The target is a DUF7053 domain-containing protein from Sordariomycetes.

Target sequence: MGFLETSFPLSHKHAIPAGVDKATAIAKLHDHIYIIDCGPYVTSRTPQPSPAWDSYDKPKGVTFASEKVDVHEVRNKYENPIMGSDIKSTYYFIDTTEGVFIRVHSPMGTVIESIFTVKEKSDGSLELCHELQGRCNKALAGICKKDADKNYEMLVGIIAQKMVA

Starting minibinder: IDYTPAGVAALFLIELYEELGEYDKAKEVRQFYAKNKDKAILIAYYEKIAKELGENPALDEARQFFEMLIERMKQQ

Computed backbone of the complex, before any changes:
Amino acid sequence: MGFLETSFPLSHKHAIPAGVDKATAIAKLHDHIYIIDCGPYVTSRTPQPSPAWDSYDKPKGVTFASEKVDVHEVRNKYENPIMGSDIKSTYYFIDTTEGVFIRVHSPMGTVIESIFTVKEKSDGSLELCHELQGRCNKALAGICKKDADKNYEMLVGIIAQKMVA
Amino acid sequence: IDYTPAGVAALFLIELYEELGEYDKAKEVRQFYAKNKDKAILIAYYEKIAKELGENPALDEARQFFEMLIERMKQQ
């Protein structure tokens, strides 16, 4: 369902703890199960068949670290007044040289595209950066943006903090 | 308009009608939703509109999305 569609941007940042080097941080972002399991509301995940690389609609503006699309069905349990309390989504992962791209298809025609990047700051410390573009029906935009902003702020923080483990 | 399924359904119709240039219909939806918060009354009103949308094949995607919102209202 693509009519009356709108898009919204979000961004989030979180410090990566001292003692985690850039290569380790990127390796964590390439561990797709790690990312899924950092989700605060995830109740299940199931691997899915991958599309052929050549036929998949790839994101622009990133440098790929591999030619693979890793796919998982992921269920989240939390209250959403429109999508319900058991939300089934499909996550499409593509590794980038600086992190990972994730496209999430959710109910009601909602698509979230996320780019996670490890950035080195001028003082040598590392930061996990998240850029998100959401697409959904205009009538859903307020709810989708509010939920995505809250949930991805939490997710970015959890991903960064657990890198030290 | 609130972010319940009933409120989102009203917002969807208002935006659809404004996109179609049907400004009187958008106004009617806004007024009806403002005056009527009873779930059964709203479902009956929305189901009537869903039938009307179904008379135009060009609006079939809009009708299908709207019917999903009505179904969420019934599950509330």
């Amino acid at each position: 369902m693509g009519f009356l569609e709108t898009s919204f941007p979000l961004s989030h940042k979180h410090a990566i703890p001292a003692g985690v080097d850039k290569a380790t941080a990127i390796a964590k972002l390439h561990d797709h199960i790690y990312i899924i399991d950092c989700g605060p509301y995830v109740t299940s995940r199931t691997p899915q068949p991958s599309p052929a690389w050549d036929s998949y609609d790839k994101p622009k503006g990133v440098t790929f670290a591999s030619e693979k699309v890793d796919v998982h069905e992921v269920r989240n349990k939390y209250e959403n007044p429109i999508m319900g309390s058991d939300i089934k989504s499909t996550y499409y992962f593509i590794d980038t040289t600086e992190g990972v791209f994730i496209r999430v298809h959710s109910p009601m025609g909602t698509v979230i595209e996320s780019i996670f990047t490890v950035k080195e700051k001028s003082d040598g410390s590392l930061e996990l950066c998240h850029e998100l573009q959401g697409r959904c029906n205009k009538a859903l935009a307020g709810i989708c943006k509010k939920d995505a902003d809250k949930n991805y702020e939490m997710l970015v923080g959890i991903i960064a903090q657990k890198m030290v483990a | 308009i609130d972010y319940t399924p009933a409120g989102v359904a009203a917002l969807f119709l208002i935006e659809l009608y404004e996109e179609l240039g049907e400004y009187d219909k958008a106004k009617e939806v806004r007024q009806f939703y403002a005056k009527n918060k009873d779930k059964a009354i709203l479902i009956a009103y929305y189901e009537k509109i869903a039938k009307e949308l179904g008379e135009n094949p060009a609006l079939d995607e809009a009708r299908q999305f709207f019917e999903m919102l009505i179904e969420r209202m019934k599950q509330q």

All structures and binding outcomes here are computed predictions rather than measurements.

## Mutant 1: F12H

In helix 1, the binder's F12 lies against target residues F3, L4, N137 and A139. What happens when F12H puts a smaller, more polar ring there?

Result: Predicted affinity is higher, and this mutant becomes the running best. H12 only grazes the target's L4, N137 and A139, so packing does not explain the gain. Histidine may be a better neighbour for the polar N137.

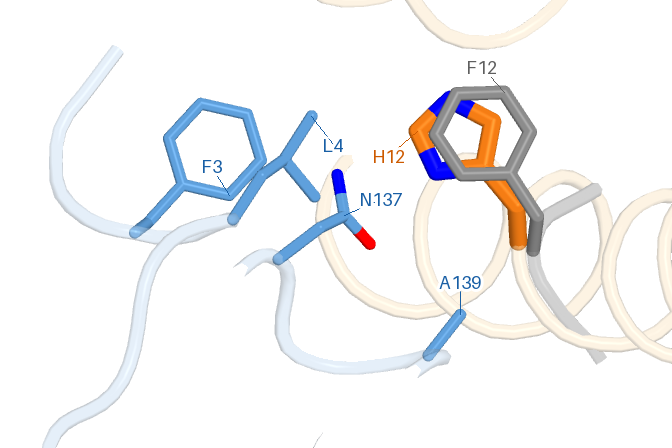
F12H, with the old side chain gray, the new one orange, and target residues F3, L4, N137 and A139 blue. In every panel, a dashed line is a polar contact in that particular model; some don't hold up in repeat predictions, and the text doesn't count them.

## Mutant 2: I1Q

The binder's first residue has no lasting contact with the target. Does I1Q matter?

Result: It is predicted to boost binding and is carried forward. Q1 also stays clear of the target, so contacts offer no explanation.

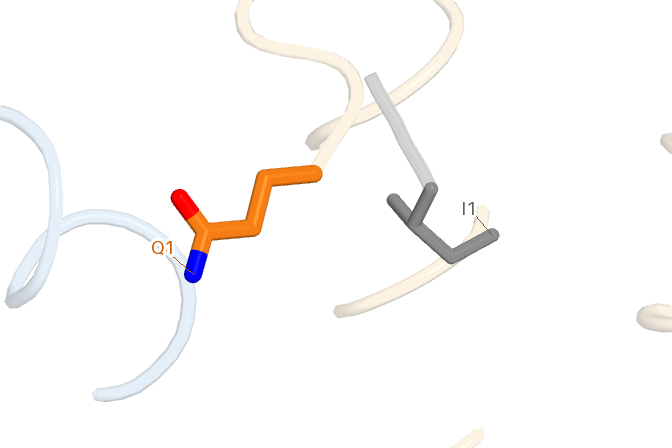
I1Q, with the old binder laid onto the new pose and no target residue near enough to draw.

## Mutant 3: H12Y+L69M+R72M

The binder's H12 brushes target L4, N137 and A139. On helix 4, its L69 meets target M108, while its R72 touches target M83 and hydrogen-bonds to the backbone of I82. How does H12Y+L69M+R72M fare?

Result: Predicted affinity is far lower, and the running best stands. The binder cannot be placed reliably on the target, and no single mutation can be blamed.

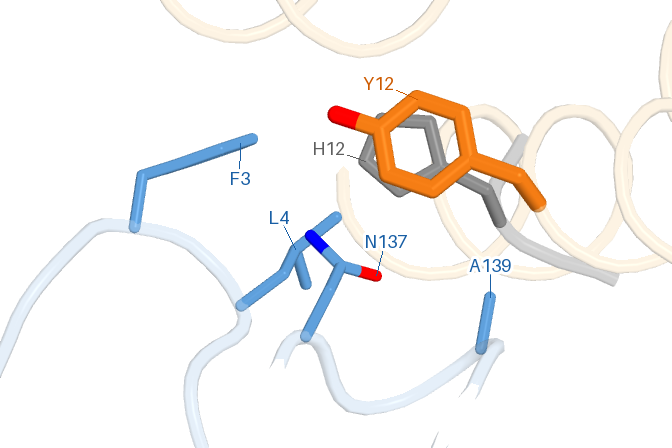
H12Y beside target F3, L4, N137 and A139.

## Mutant 4: V8Y+E19K+L69F

The binder's V8 rests on target I82 and A139, its E19 on target F3, and its L69 on target M108. What follows when V8Y+E19K+L69F adds two rings and reverses a charge?

Result: The combination is predicted to be severely damaging and is dropped. No dependable bound structure emerges. The rings may crowd the interface, but the charge reversal could also contribute.

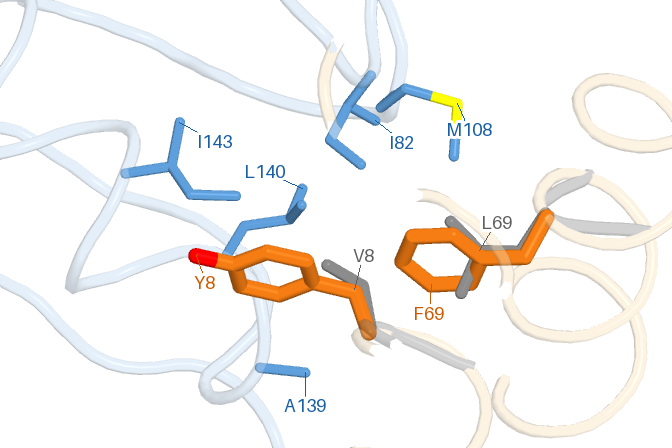
V8Y+L69F laid onto the earlier design's pose, with target I82, M108, A139, L140 and I143.

## Mutant 5: T4S

T4, in the binder's opening loop, lightly touches target I82. What does removing a methyl group through T4S do?

Result: Predicted affinity is about the same, so threonine stays. S4 still skims target I82, and binder L69 gains a contact with that residue, to no evident benefit.

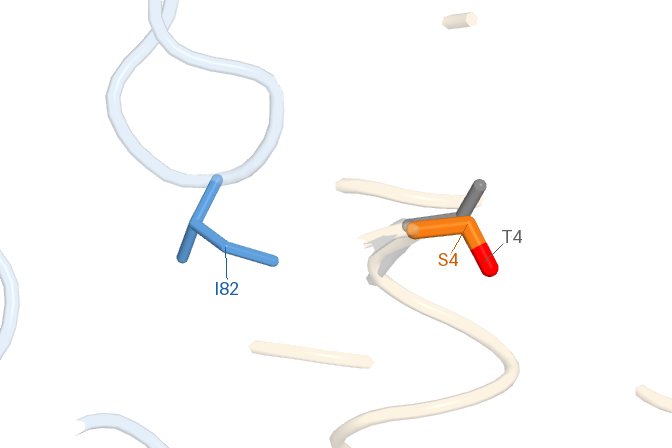
T4S beside target I82.

## Mutant 6: E15A

The binder's E15, on helix 1, leans on target K138. How does trimming it with E15A affect binding?

Result: The mutation is predicted to diminish binding and is discarded. A15 still meets target K138, binder E19 gains a salt bridge to that lysine, and binder E61 no longer sits near the like-charged target E5. These contacts do not explain the loss, though alanine may cover the lysine less fully.

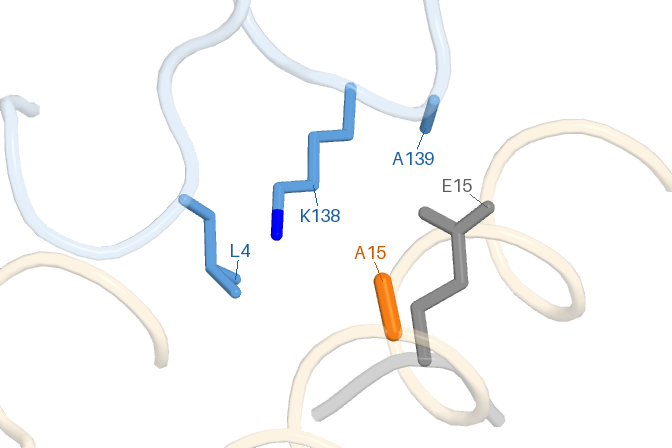
E15A with target L4, K138 and A139.

## Mutant 7: L69F

The binder's L69 contacts target M108. What does L69F do by itself?

Result: Predicted affinity is lower, and leucine is retained. F69 reaches target I82 and L140 as well as M108. The rigid ring perhaps fits this patch awkwardly, a reminder that touching more residues need not help.

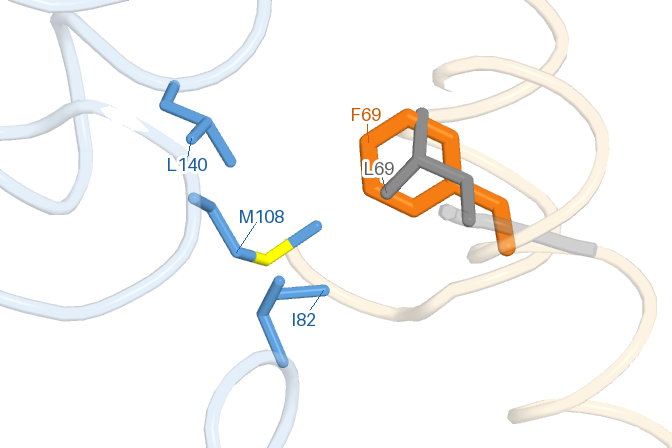
L69F among target I82, M108 and L140.

## Mutant 8: E15Y+F65Y+M68G

The binder's E15 touches target K138. In helix 4, its F65 sits against target M108, N137 and L140, and its M68 against M108. Where does E15Y+F65Y+M68G lead?

Result: The set is predicted to be damaging and is left behind. Y15 spreads over target L4, K138 and A139, but Y65 loses target L140 and G68 hardly reaches M108. Poorer packing along helix 4, or glycine's tendency to loosen helices, may be responsible.

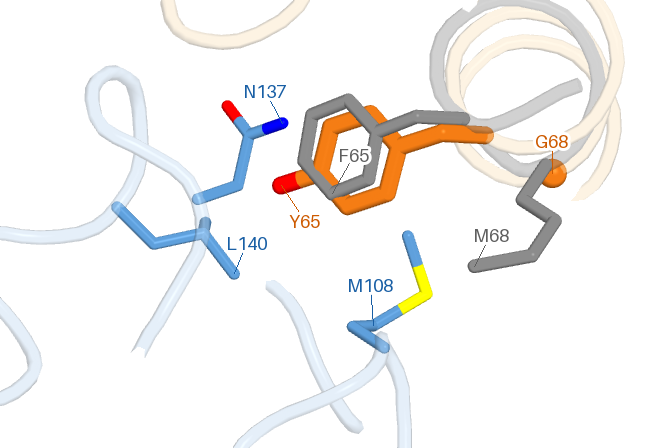
F65Y+M68G with target M108, N137 and L140.

## Mutant 9: V8A

The binder's V8 nestles against target I82 and A139. Does shrinking it through V8A make a difference?

Result: It is predicted to be tolerated, with little change, and the running best keeps valine. A8 makes only glancing contact with target I82, A139 and L140, suggesting that valine's bulk is not essential.

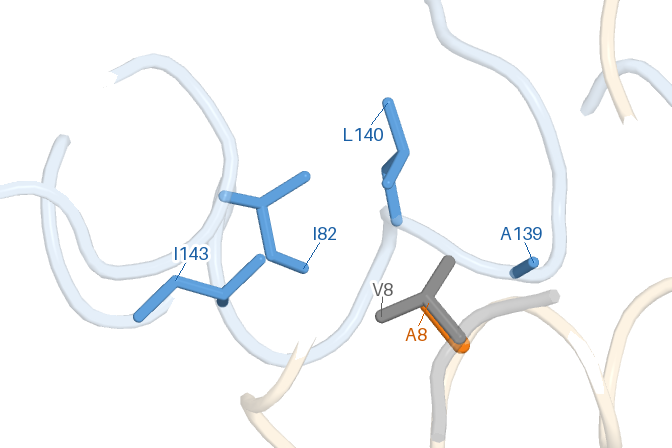
V8A near target I82, A139, L140 and I143.

## Mutant 10: E61D+F65I+L69V

The binder's E61, on helix 4, lies near the similarly negative target E5. Its F65 contacts target M108, N137 and L140, and its L69 shares M108. What comes of making all three smaller with E61D+F65I+L69V?

Result: This is predicted to diminish binding sharply and is not kept. The bound arrangement becomes uncertain. Lost hydrophobic coverage is a plausible cause, as is adding two beta-branched residues, which suit helices less well.

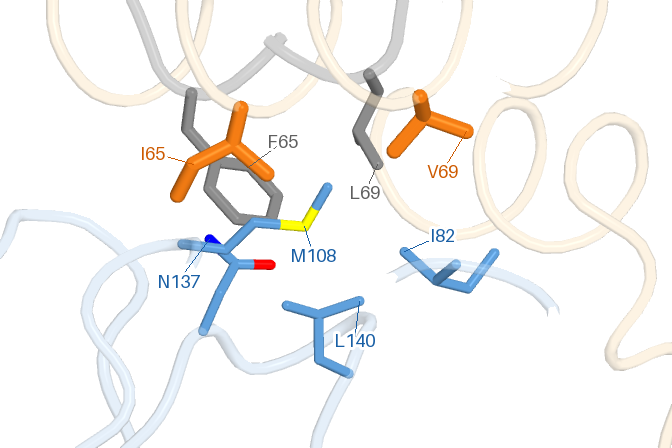
F65I+L69V with target I82, M108, N137 and L140.

## Mutant 11: E61D

What if E61D alone shortens the binder's acidic side chain near target E5?

Result: Predicted affinity is essentially unchanged, and E61 stays. D61 has no persistent target contact, so the like-charge pairing seems to cost little. This points toward F65I, L69V or both as the trouble in mutant 10.

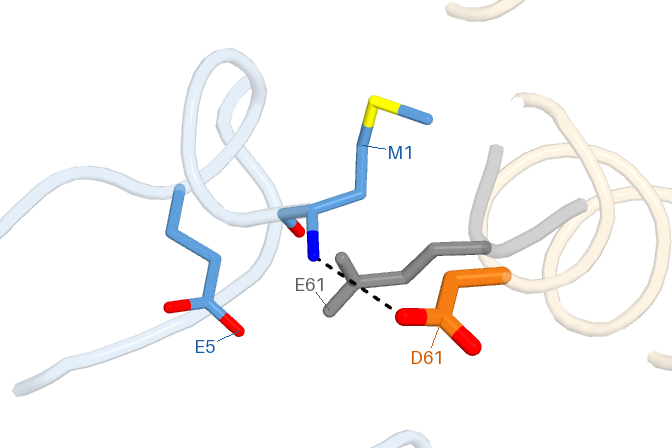
E61D with target M1 and E5.

## Mutant 12: H12Y

The binder's H12 just reaches target L4, N137 and A139. How does the larger ring of H12Y fare alone?

Result: Predicted affinity is lower, so histidine remains. Y12 presses more closely on the same residues. Phenylalanine and tyrosine both pack more yet trail histidine, suggesting that this site prefers a compact polar ring.

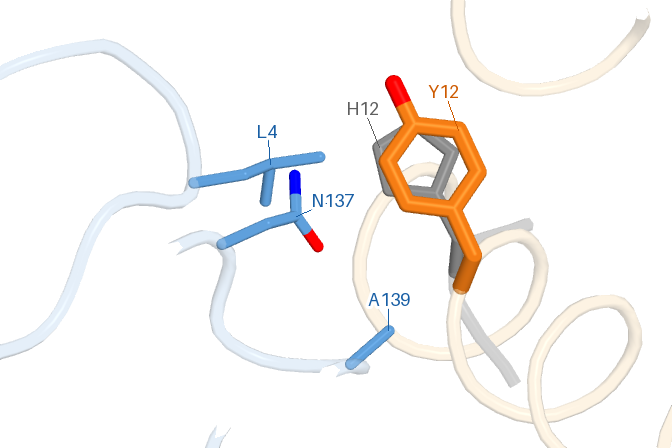
H12Y beside target L4, N137 and A139.

## Mutant 13: Y3Q+P5I+R72Q

The binder's loop residue Y3 covers target G142 and I143, and its P5, in helix 1, meets target I82. Its R72 touches target M83 and hydrogen-bonds to the I82 backbone. What does Y3Q+P5I+R72Q bring?

Result: The trio is predicted to be damaging and is set aside. Q3 retains only target I143, I5 keeps I82, and Q72 merely grazes M108. The lost hydrogen bond may matter, although its effect is not isolated.

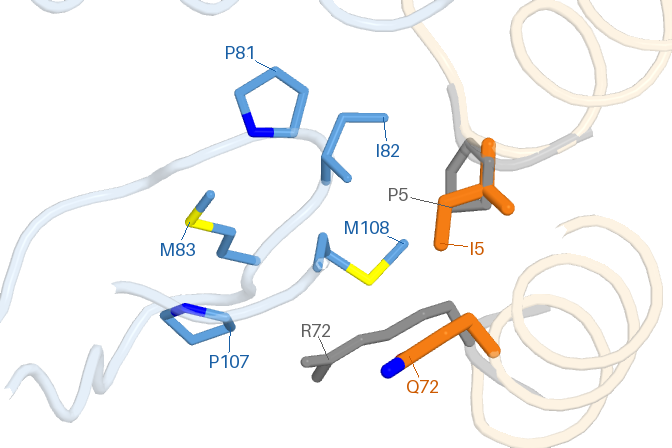
P5I+R72Q with target P81, I82, M83, P107 and M108.

## Mutant 14: Y3E

The binder's Y3 lies on G142 and I143 of a target helix. What happens when Y3E trades the ring for an acid?

Result: The swap is predicted to be advantageous and joins the running best. E3 keeps target I143 and forms a salt bridge with K146. Pairing opposite charges probably outweighs the lost ring contact.

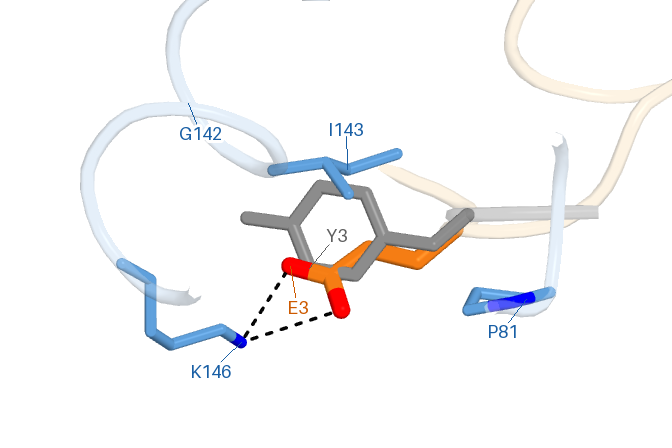
Y3E with target P81, G142, I143 and K146.

## Mutant 15: E15L+F66L

The binder's E15 now touches target K138 and hydrogen-bonds to the A139 backbone, while its F66, on helix 4, has no regular target partner. What is the effect of E15L+F66L?

Result: Predicted affinity is higher, and both mutations are kept. L15 gives up the hydrogen bond but lies against target K138 and A139, while binder A62 loses target F3. Leucine may suit the lysine's hydrocarbon stem and the alanine's methyl group, though L66, still off the interface, could help indirectly.

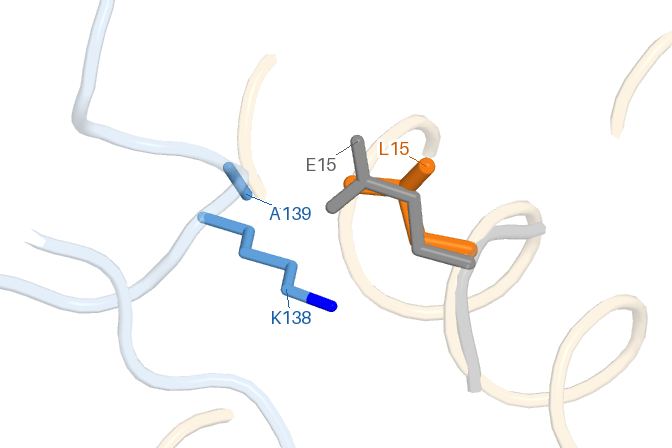
E15L beside target K138 and A139.

## Mutant 16: A40P+M68Q+Q76I

The binder's A40, in helix 3, has no lasting target contact. Its M68 rests on target M108, and its terminal Q76 brushes target P81. How does A40P+M68Q+Q76I compare?

Result: The set is predicted to boost binding and becomes the running best. Q68 still meets target M108, while P40 and I76 stay off the interface. Binder R72 regains its packing and backbone hydrogen bond with target I82. That may explain the gain, but no one mutation can take credit.

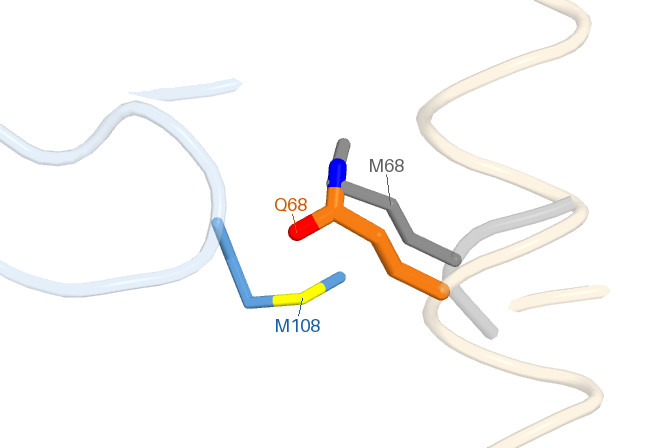
M68Q beside target M108.

## What does this target want from a binder?

The overall best design carries I1Q+Y3E+F12H+E15L+A40P+F66L+M68Q+Q76I, and its predicted affinity is far higher than that of the start.

Final sequence: QDETPAGVAALHLILLYEELGEYDKAKEVRQFYAKNKDKPILIAYYEKIAKELGENPALDEARQFLEQLIERMKQI

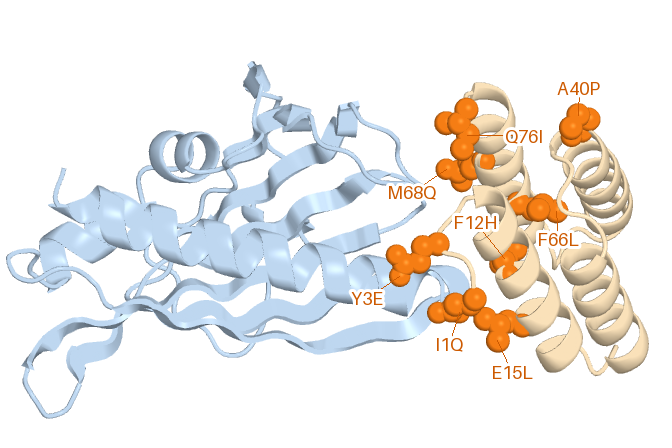
The final complex, with the target pale blue, the binder pale orange and side chains that differ from the start as orange spheres.

The predictions favor a largely hydrophobic interface on binder helices 1 and 4, supported by an acid at loop position 3 that pairs with target K146. On helix 1, they favor modest nonpolar side chains at 5, 8 and 11 over target I82 and A139. Histidine suits position 12, where it ends up hydrogen-bonded to target N137. Position 15 appears to need more than alanine against target K138, with leucine favored alongside F66L. Binder L16 and E19 cover target F3.

On helix 4, the predictions favor keeping aromatic F65 and aliphatic L69 around target M108, with room for glutamine at 68, and a long hydrogen-bond donor, R72, reaching the target's I82 backbone. They argue against large aromatic rings at binder positions 12 and 69, alanine at 15, and shrinking 65 and 69 together.